# Editing a nanobody against a Variovorax DUF2383 protein

The target is a DUF2383 domain-containing protein from an unclassified Variovorax, possibly just one domain of it.

Target sequence: MNNSQNQELHAVLKRFDPDTLVETVRELGEDWAKANSSASSLEETRKTLLAKLTREYMNNGLRSGAAGERAKSVSVSSAEQSALADERYEQHLDLMVQAREYSDITRVRYDMGKMRLELMRSQMATVRQEMSFSRFAT

Starting nanobody, numbered sequentially along the chain: QVQLVESGGGLVRPGGSLRLSCAASGSIFAIDQMGWYRQAPGKQRELVARILITGRIRYADSVKGRFTISRDNAKNAVYLQMNSLKPEDTAVYYCNALELIYRGEEYWGQGTQVTVSS

This is the structural model for those sequences.
């Protein structure tokens, strides 16, 4: 192994402390799993929220009639349109998008950390192989 | 070109407090992990505390309950509140940053001296 190769290898090894990088990557993977679960929960509960809001608008239409008089029924379609426009539904959609984006970004951090670990391992294997050839050449 | 600028070191009596600050300048990218390491004379550099962009925190056992790490992701800044300081906390404290996505680089500050002495 020549001096230029040795200097490049030392630079790679000094770029990241291997033990610290392994711990960071593990923690990022765990945090991605939590973020993915949170995003999935918001995505899976969207229809439940819409149903609750739709029912609320249907009930409010019934209560908004004259006192003691049954108001004309609010159609499911009309109540659903009101629920889709409701600020609470819009906020849930915003949270859902933000949670999915956060989860995806955390996955990218995890994937890039894994890639940098693989690169480091591959470069270390090359050094060991070159050192083995050098011993036999002497 | 990312540079880490530390501040807040100094001389303090045992039982006193200090607050260290560090900001990454020149970086437009989020920093995945920021933290503090320390090195006493004749000893190896050791982790004190680190905090991921996700908010996950790790402390060295020797500082748990006395030190608190926090970060401001928008400013790429990290802080270390050091309470109940002991003479064994005397060291040069180094800010550290790890950027994984865009350049894949680890950055170190120049260090700030913390001295705990009667």
């Amino acid at each position: 192994m020549n001096n230029s190769q040795n200097q490049e290898l030392h630079a790679v090894l000094k770029r990241f402390d291997p033990d610290t990088l392994v711990e960071t990557v593990r923690e990022l993977g765990e945090d991605w799993a939590k973020a993915n679960s949170s995003a999935s929960s918001l995505e899976e509960t969207r229809k439940t929220l819409l149903a609750k809001l739709t029912r609320e608008y249907m009930n409010n239409g019934l209560r908004s009639g004259a006192a003691g008089e049954r108001a004309k029924s609010v159609s499911v379609s009309s109540a659903e349109q009101s629920a889709l426009a409701d600020e609470r539904y819009e906020q849930h959609l915003d949270l859902m998008v933000q949670a999915r984006e956060y989860s995806d970004i955390t996955r990218v951090r995890y994937d890039m950390g894994k890639m940098r670990l693989e690169l480091m391992r591959s470069q270390m294997a090359t050094v060991r192989q070159e050192m083995s050839f050098s011993r036999f050449a002497t | 070109q990312v540079q880490l600028v530390e501040s807040g070191g100094g001389l303090v009596r045992p039982g006193g407090s200090l607050r260290l600050s560090c900001a990454a300048s020149g970086s437009i990218f989020a920093i995945d992990q920021m933290g503090w390491y320390r090195q006493a004379p004749g000893k190896q550099r050791e982790l004190v505390a680190r905090i991921l962009i996700t908010g996950r925190i790790r402390y060295a056992d020797s500082v748990k309950g006395r030190f608190t790490i926090s970060r401001d992701n928008a400013k790429n800044a990290v802080y270390l509140q050091m309470n109940s300081l002991k003479p064994e906390d005397t060291a040069v404290y180094y800010c550290n940053a790890l950027e994984l996505i865009y350049r894949g680089e680890e950055y170190w500050g120049q260090g700030t001296q913390v001295t705990v002495s009667s």

No experiment stands behind these structures or binding calls; all are predictions.

## CDR1 and CDR3 near the target's R109 and R15

The first mutant combines I28D and I101M, and I'd call the pair a winner for predicted binding over the starting design. Binder position 28, in CDR1, makes no lasting contact as either isoleucine or aspartate. In CDR3, I101 rests against the target's R109, while M101 reaches both R109 and V108. The binder's L100 also picks up a contact with the target's L21.

Methionine is long and flexible, so it plausibly spreads over more of this helix than branched isoleucine can. The edits arrive together, though, and neither can take the credit alone. Both carry forward in the incumbent, the best design so far.

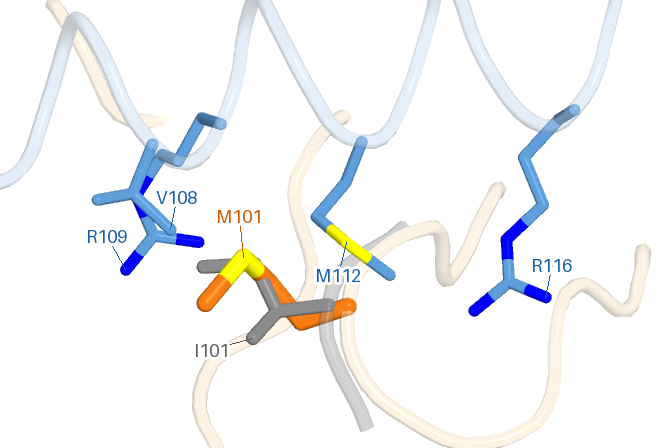
I101M beside the target's V108, R109, M112 and R116, with the old side chain in gray, the new one in orange and target residues in blue. Each close-up shows one of several predicted models, with close polar atoms joined by dashes; only those that persist from model to model count as bonds in the text.

The effect of A30T on predicted binding is detrimental. This CDR1 position only grazes the target's R109, whether it holds alanine or threonine, and the mutant loses the contact between the binder's L100 and the target's L21. A branched side chain might nudge the loop, but the local contacts don't explain the drop. A30 stays.

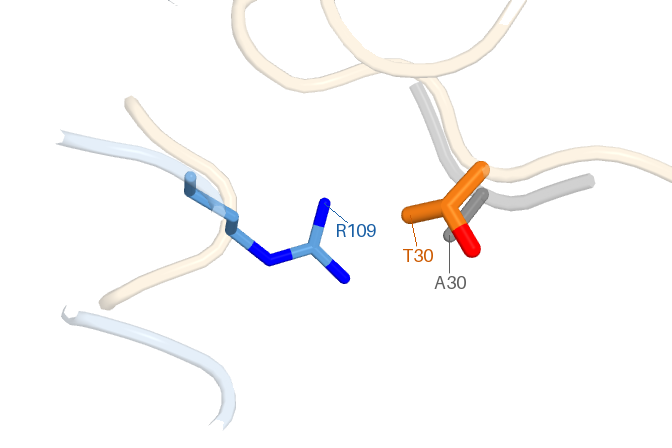
A30T with the target's R109.

Here is the call for Q33Y with G104P: predicted binding is sharply down. In the incumbent, Q33 of CDR1 lies against the target's T24 and hydrogen-bonds to it, while G104 of CDR3 brushes the target's R15, F16 and R116. The mutant has no reliable placement on the target, so there are no new contacts to read. Tyrosine may be too bulky for the glutamine's spot, and proline restricts a backbone that glycine leaves free. Either could hurt, and both are dropped.

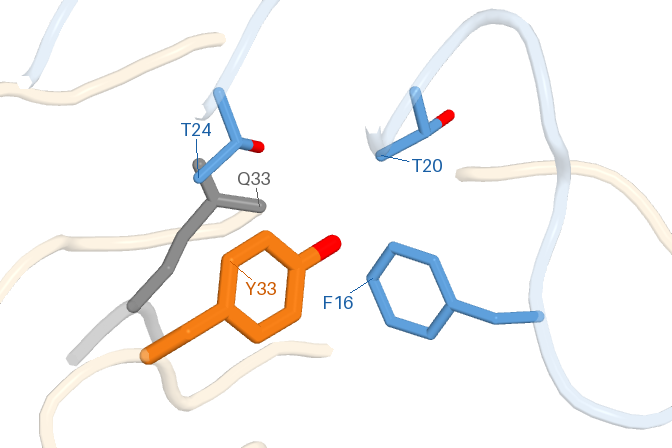
Q33Y with the target's F16, T20 and T24.

## CDR2 and the acidic helix

L52H and R103Q on the binder: predicted binding is far down against the incumbent. L52, in CDR2, nestles against the target's E27 and L28, while R103, in CDR3, only skims the target's R15 and R116. With both edits, the binding arrangement becomes uncertain. Histidine puts a polar ring where one leucine met another, which makes it a reasonable suspect, but this mutant can't separate that from the lost arginine. Neither edit is kept.

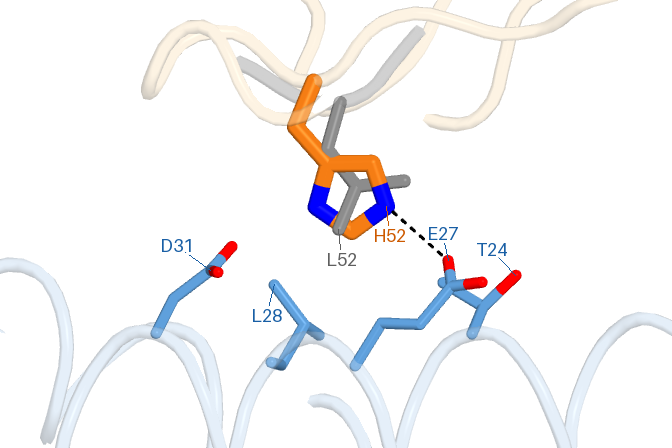
L52H among the target's T24, E27, L28 and D31.

The annotation for R56G with E105F is strongly affinity-reducing, as predicted. The incumbent's R56, in CDR2, lies along the target's E27 and D31 and forms salt bridges with E30 and D31, despite the like charge of the target's K34 nearby. Its E105, in CDR3, makes a salt bridge with the target's R15.

Glycine and phenylalanine can supply neither charge, and the mutant finds no convincing pose. Removing charge pairs from separate parts of the interface is a likely cause, though each edit's share is unknown. The incumbent stands.

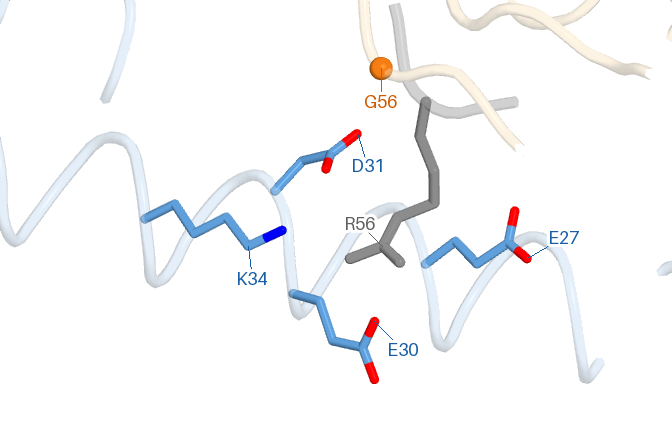
R56G facing the target's E27, E30, D31 and K34.

I'd call R50K a winner for predicted binding. At this CDR2 position, arginine and lysine both form salt bridges with the target's E23 and E27. The differences appear over in CDR3, where the binder's E106 gains a backbone-to-backbone hydrogen bond with the target's R15 and a hydrogen bond to the backbone of D17. The binder's L100 gives up its contact with the target's L21.

Lysine keeps the positive charge that suits this acidic patch, with a smaller head group. My inference is that it lets the nanobody settle a little differently, to CDR3's benefit. K50 joins D28 and M101 in the new incumbent.

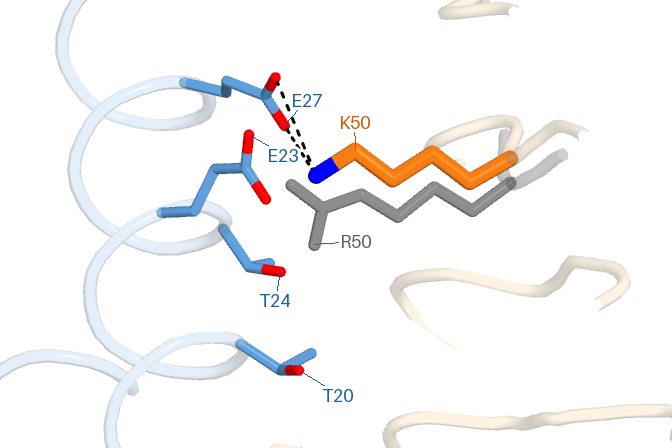
R50K with the target's T20, E23, T24 and E27.

## CDR3 beside the target's R15 and F16

The effect of G104T on predicted binding is severely detrimental. In the incumbent, G104 makes a backbone hydrogen bond to the target's R15. Threonine loses it and presses against the target's F16, L21 and R116 instead. Around it, the binder's L100 regains the target's L21 and Y102 makes a backbone hydrogen bond to R116, but L98 and L100 both lose the target's F16, and M101 loses M112.

New contacts are not necessarily a gain. The added side chain seems to pry CDR3 away from the nonpolar surface it covered, so the glycine stays.

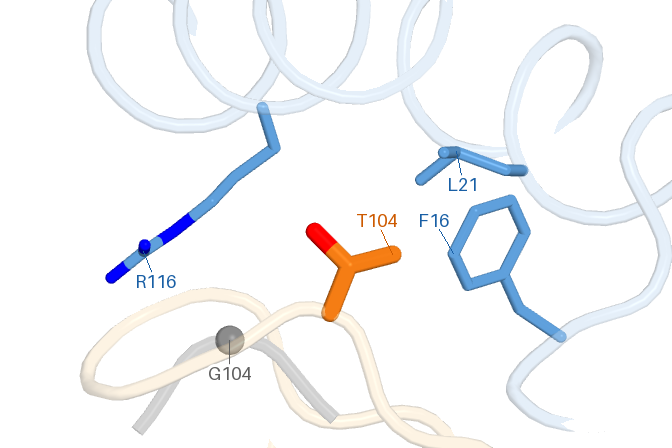
G104T among the target's F16, L21 and R116.

Here is the call for I31F with G104L: predicted binding is down by a wide margin. The binder's I31, in CDR1, has no persistent contact to lose, whereas G104 has its backbone hydrogen bond to the target's R15. The mutant can't be placed with any assurance. Trouble from leucine would fit the threonine result, if position 104 lacks room for a side chain, but phenylalanine could also be disturbing CDR1. Both edits are discarded.

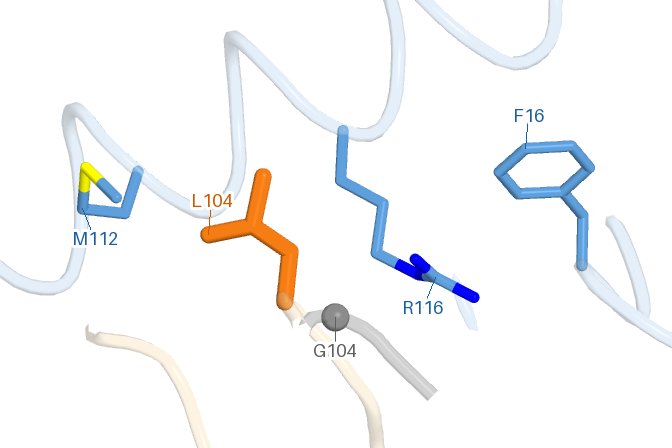
G104L with the target's F16, M112 and R116.

## Nonpolar and polar contacts across the loops

L52S on the binder: predicted binding falls far below the incumbent's. Leucine meets the target's E27 and L28, and with serine there is no trustworthy pose. Since this is a lone edit, the loss belongs to position 52. Serine is small and polar, so it probably cannot cover L28 or the carbon stem of E27. Even an acidic helix has nonpolar patches to satisfy, and L52 remains.

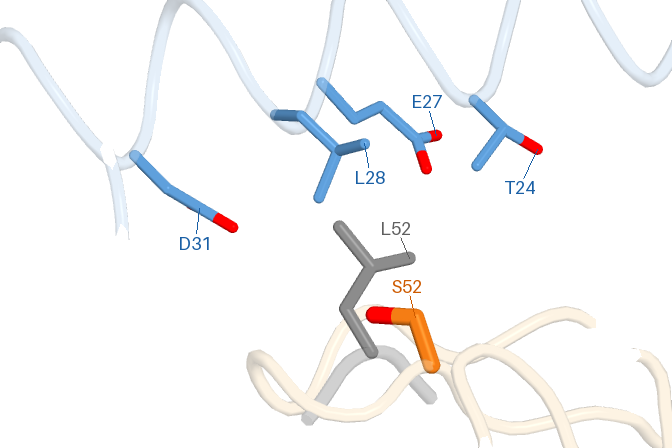
L52S with the target's T24, E27, L28 and D31.

The annotation for R103K is about neutral for predicted affinity. Both residues make a backbone hydrogen bond to the target's R15, an interaction that needs no particular side chain. That may be why this CDR3 swap matters so little, although it also preserves the charge and says nothing about uncharged replacements. The incumbent keeps R103.

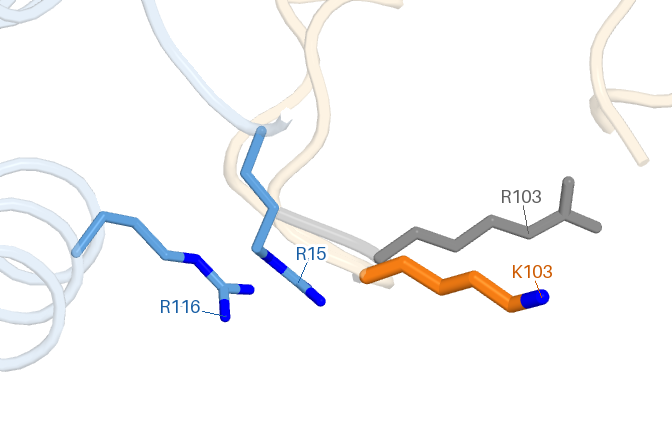
R103K beside the target's R15 and R116.

I'd call Q33Y, now on its own, a loser for predicted binding. The glutamine's hydrogen bond and close fit with the target's T24 disappear, and tyrosine makes only glancing contact with T20. The binder's R103 also loses its backbone hydrogen bond to the target's R15.

A rigid ring apparently can't put its polar group where the slender amide does, so Q33 stays. This mutant does retain a pose, suggesting that G104P contributed to the earlier pair's larger loss, though the incumbent has changed since then.

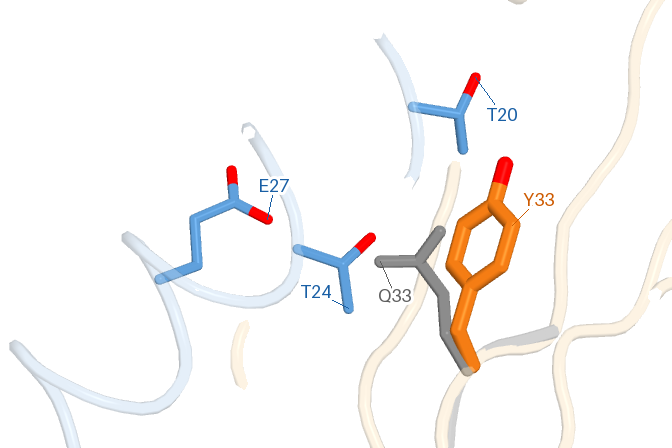
Q33Y near the target's T20, T24 and E27.

The effect of L98N on predicted binding is heavily detrimental. L98, in CDR3, sits against the target's F16, T20 and T24, and the asparagine mutant has no dependable binding geometry. The two residues are similar in size, which points to chemistry as the cause. An aromatic ring and threonine methyl groups suit leucine, but offer an amide little in return for the water it would shed. L98 is retained.

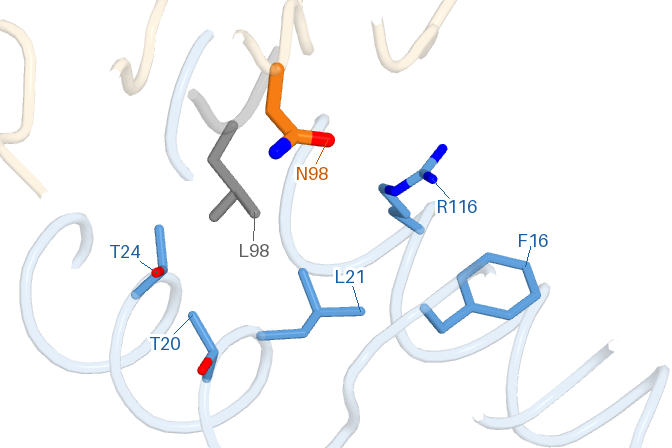
L98N with the target's F16, T20, L21, T24 and R116.

Here is the call for L52M: predicted binding is down. Methionine keeps the contact with the target's L28 but trades E27 for T24, and the binder's R58 gains a salt bridge with E27. That new charge pair is not enough to bring the mutant level.

Methionine preserves a pose where serine does not, consistent with a need for nonpolar bulk. Leucine's compact, branched shape appears to fit better still, and it stays in the incumbent.

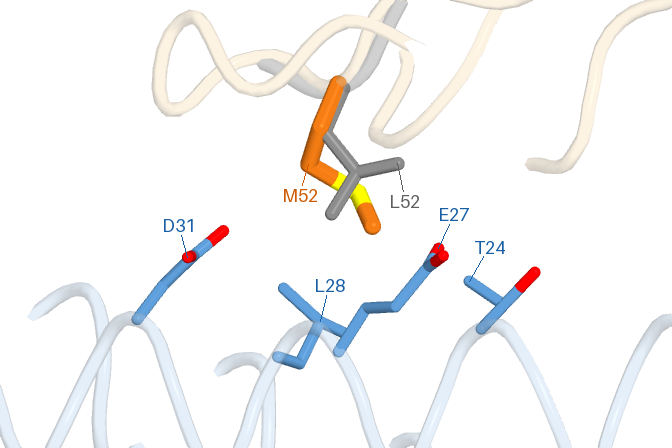
L52M among the target's T24, E27, L28 and D31.

L52N and R56K on the binder: predicted binding is far below the incumbent's. The edits replace the leucine against the target's E27 and L28 and the arginine that bridges to E30 and D31, leaving no well-defined complex. Lysine keeps the charge, while asparagine adds to the polar replacements that have accompanied large losses at position 52. I suspect L52N, but can't clear R56K just because lysine suits position 50. Neither carries forward.

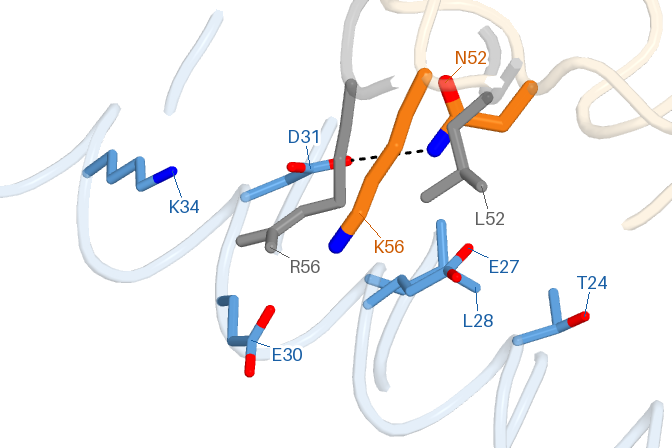
R56K and L52N along the target's T24, E27, L28, E30, D31 and K34.

The annotation for L98S is a large reduction in predicted affinity. Serine replaces the leucine that touches the target's F16, T20 and T24, and again no credible pose emerges. A smaller polar residue does no better than asparagine, which supports the idea that this CDR3 site needs a nonpolar side chain. The incumbent is unchanged.

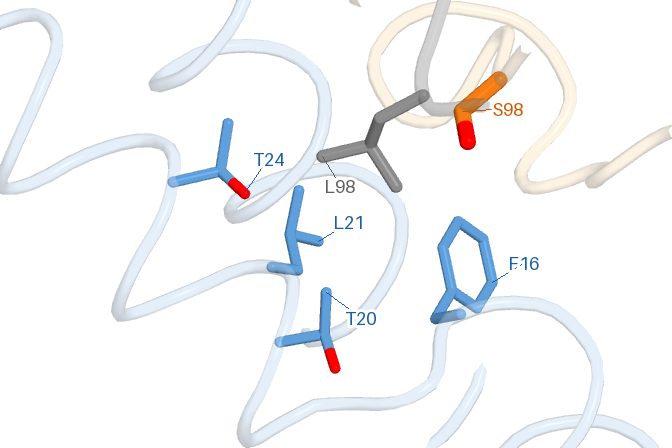
L98S with the target's F16, T20, L21 and T24.

I'd call R56V with G104P a heavy loser for predicted binding. Valine cannot make the arginine's salt bridges with the target's E30 and D31. Proline stiffens the backbone where glycine hydrogen-bonds to the target's R15, and it lacks a backbone NH. The mutant's position on the target is unresolved. Both edits are rejected, but with G104 also changed, the cost of losing R56 remains unknown.

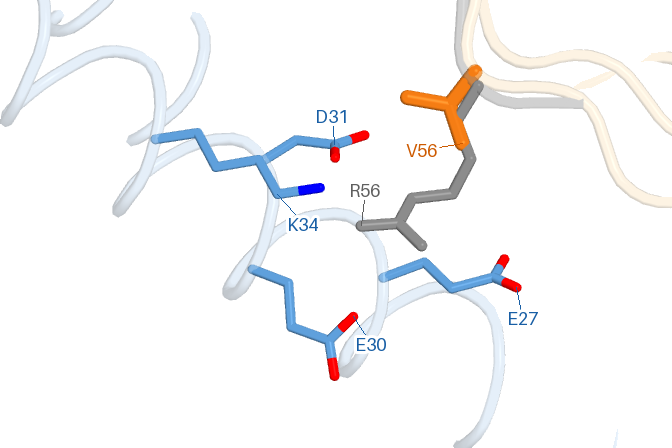
R56V, with the mutant laid onto the earlier design's pose, beside the target's E27, E30, D31 and K34.

The effect of K50R with L100Q on predicted binding is strongly detrimental. In the incumbent, K50 pairs with the target's E23 and E27, while L100 leans on F16 and makes a backbone hydrogen bond to R116. The mutant yields no secure pose.

Restoring R50 recreates the previous incumbent, which did have a pose, so L100Q is what sets this mutant apart from that design. A polar amide is probably a poor partner for the target's F16. Neither edit is adopted.

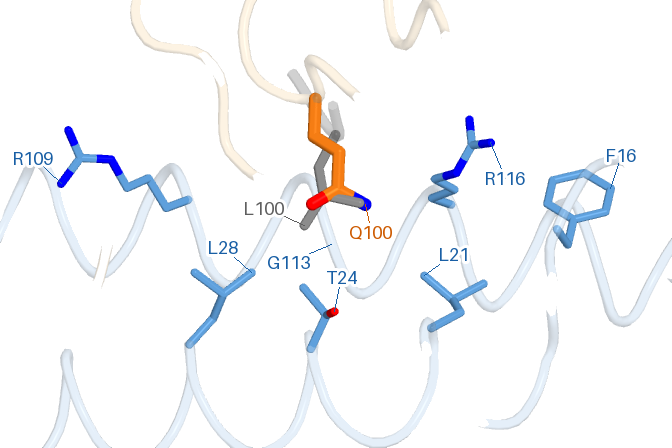
L100Q with the target's F16, L21, T24, L28, R109, G113 and R116.

## What this target wants from a binder

The best design overall carries I28D, R50K and I101M. Its predicted binding is far better than the starting nanobody's, with moderate confidence in the modelled interface.

Final sequence: QVQLVESGGGLVRPGGSLRLSCAASGSDFAIDQMGWYRQAPGKQRELVAKILITGRIRYADSVKGRFTISRDNAKNAVYLQMNSLKPEDTAVYYCNALELMYRGEEYWGQGTQVTVSS

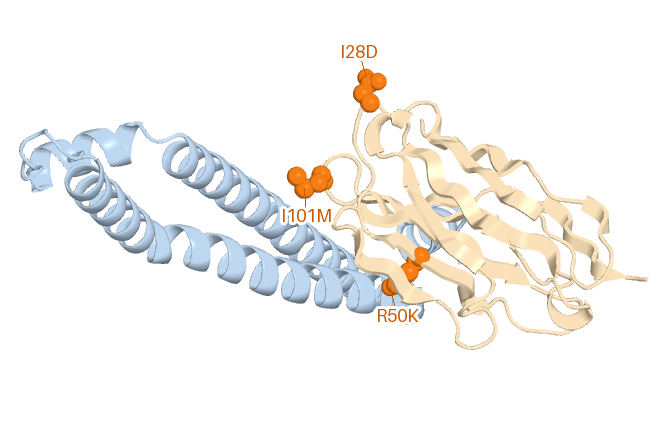
The whole final complex, with the target in pale blue, the binder in pale orange and the side chains that differ from the start as orange spheres.

The predictions favor leucines at binder positions 52, 98 and 100, the first against the target's E27 and L28 and the others against F16. M101 extends this nonpolar contact across the target's V108, R109 and M112, though it was only introduced alongside D28.

Along the target's acidic helix, they favor positive charge, with lysine preferred to arginine at position 50, opposite E23 and E27. The binder's R56 pairs with E30 and D31, and R58 with E23, but neither was edited alone. Q33 suits the target's T24, while the untested D32, I53 and T54 hold contacts with the target's R109 and D31.

In CDR3, the predictions favor glycine at 104, where the binder's backbone runs close to the target's R15, and accept arginine or lysine at 103. They argue against polar replacements for the leucines, methionine at 52, tyrosine at 33, threonine at 30 and a side chain at 104, even one that brings new contacts.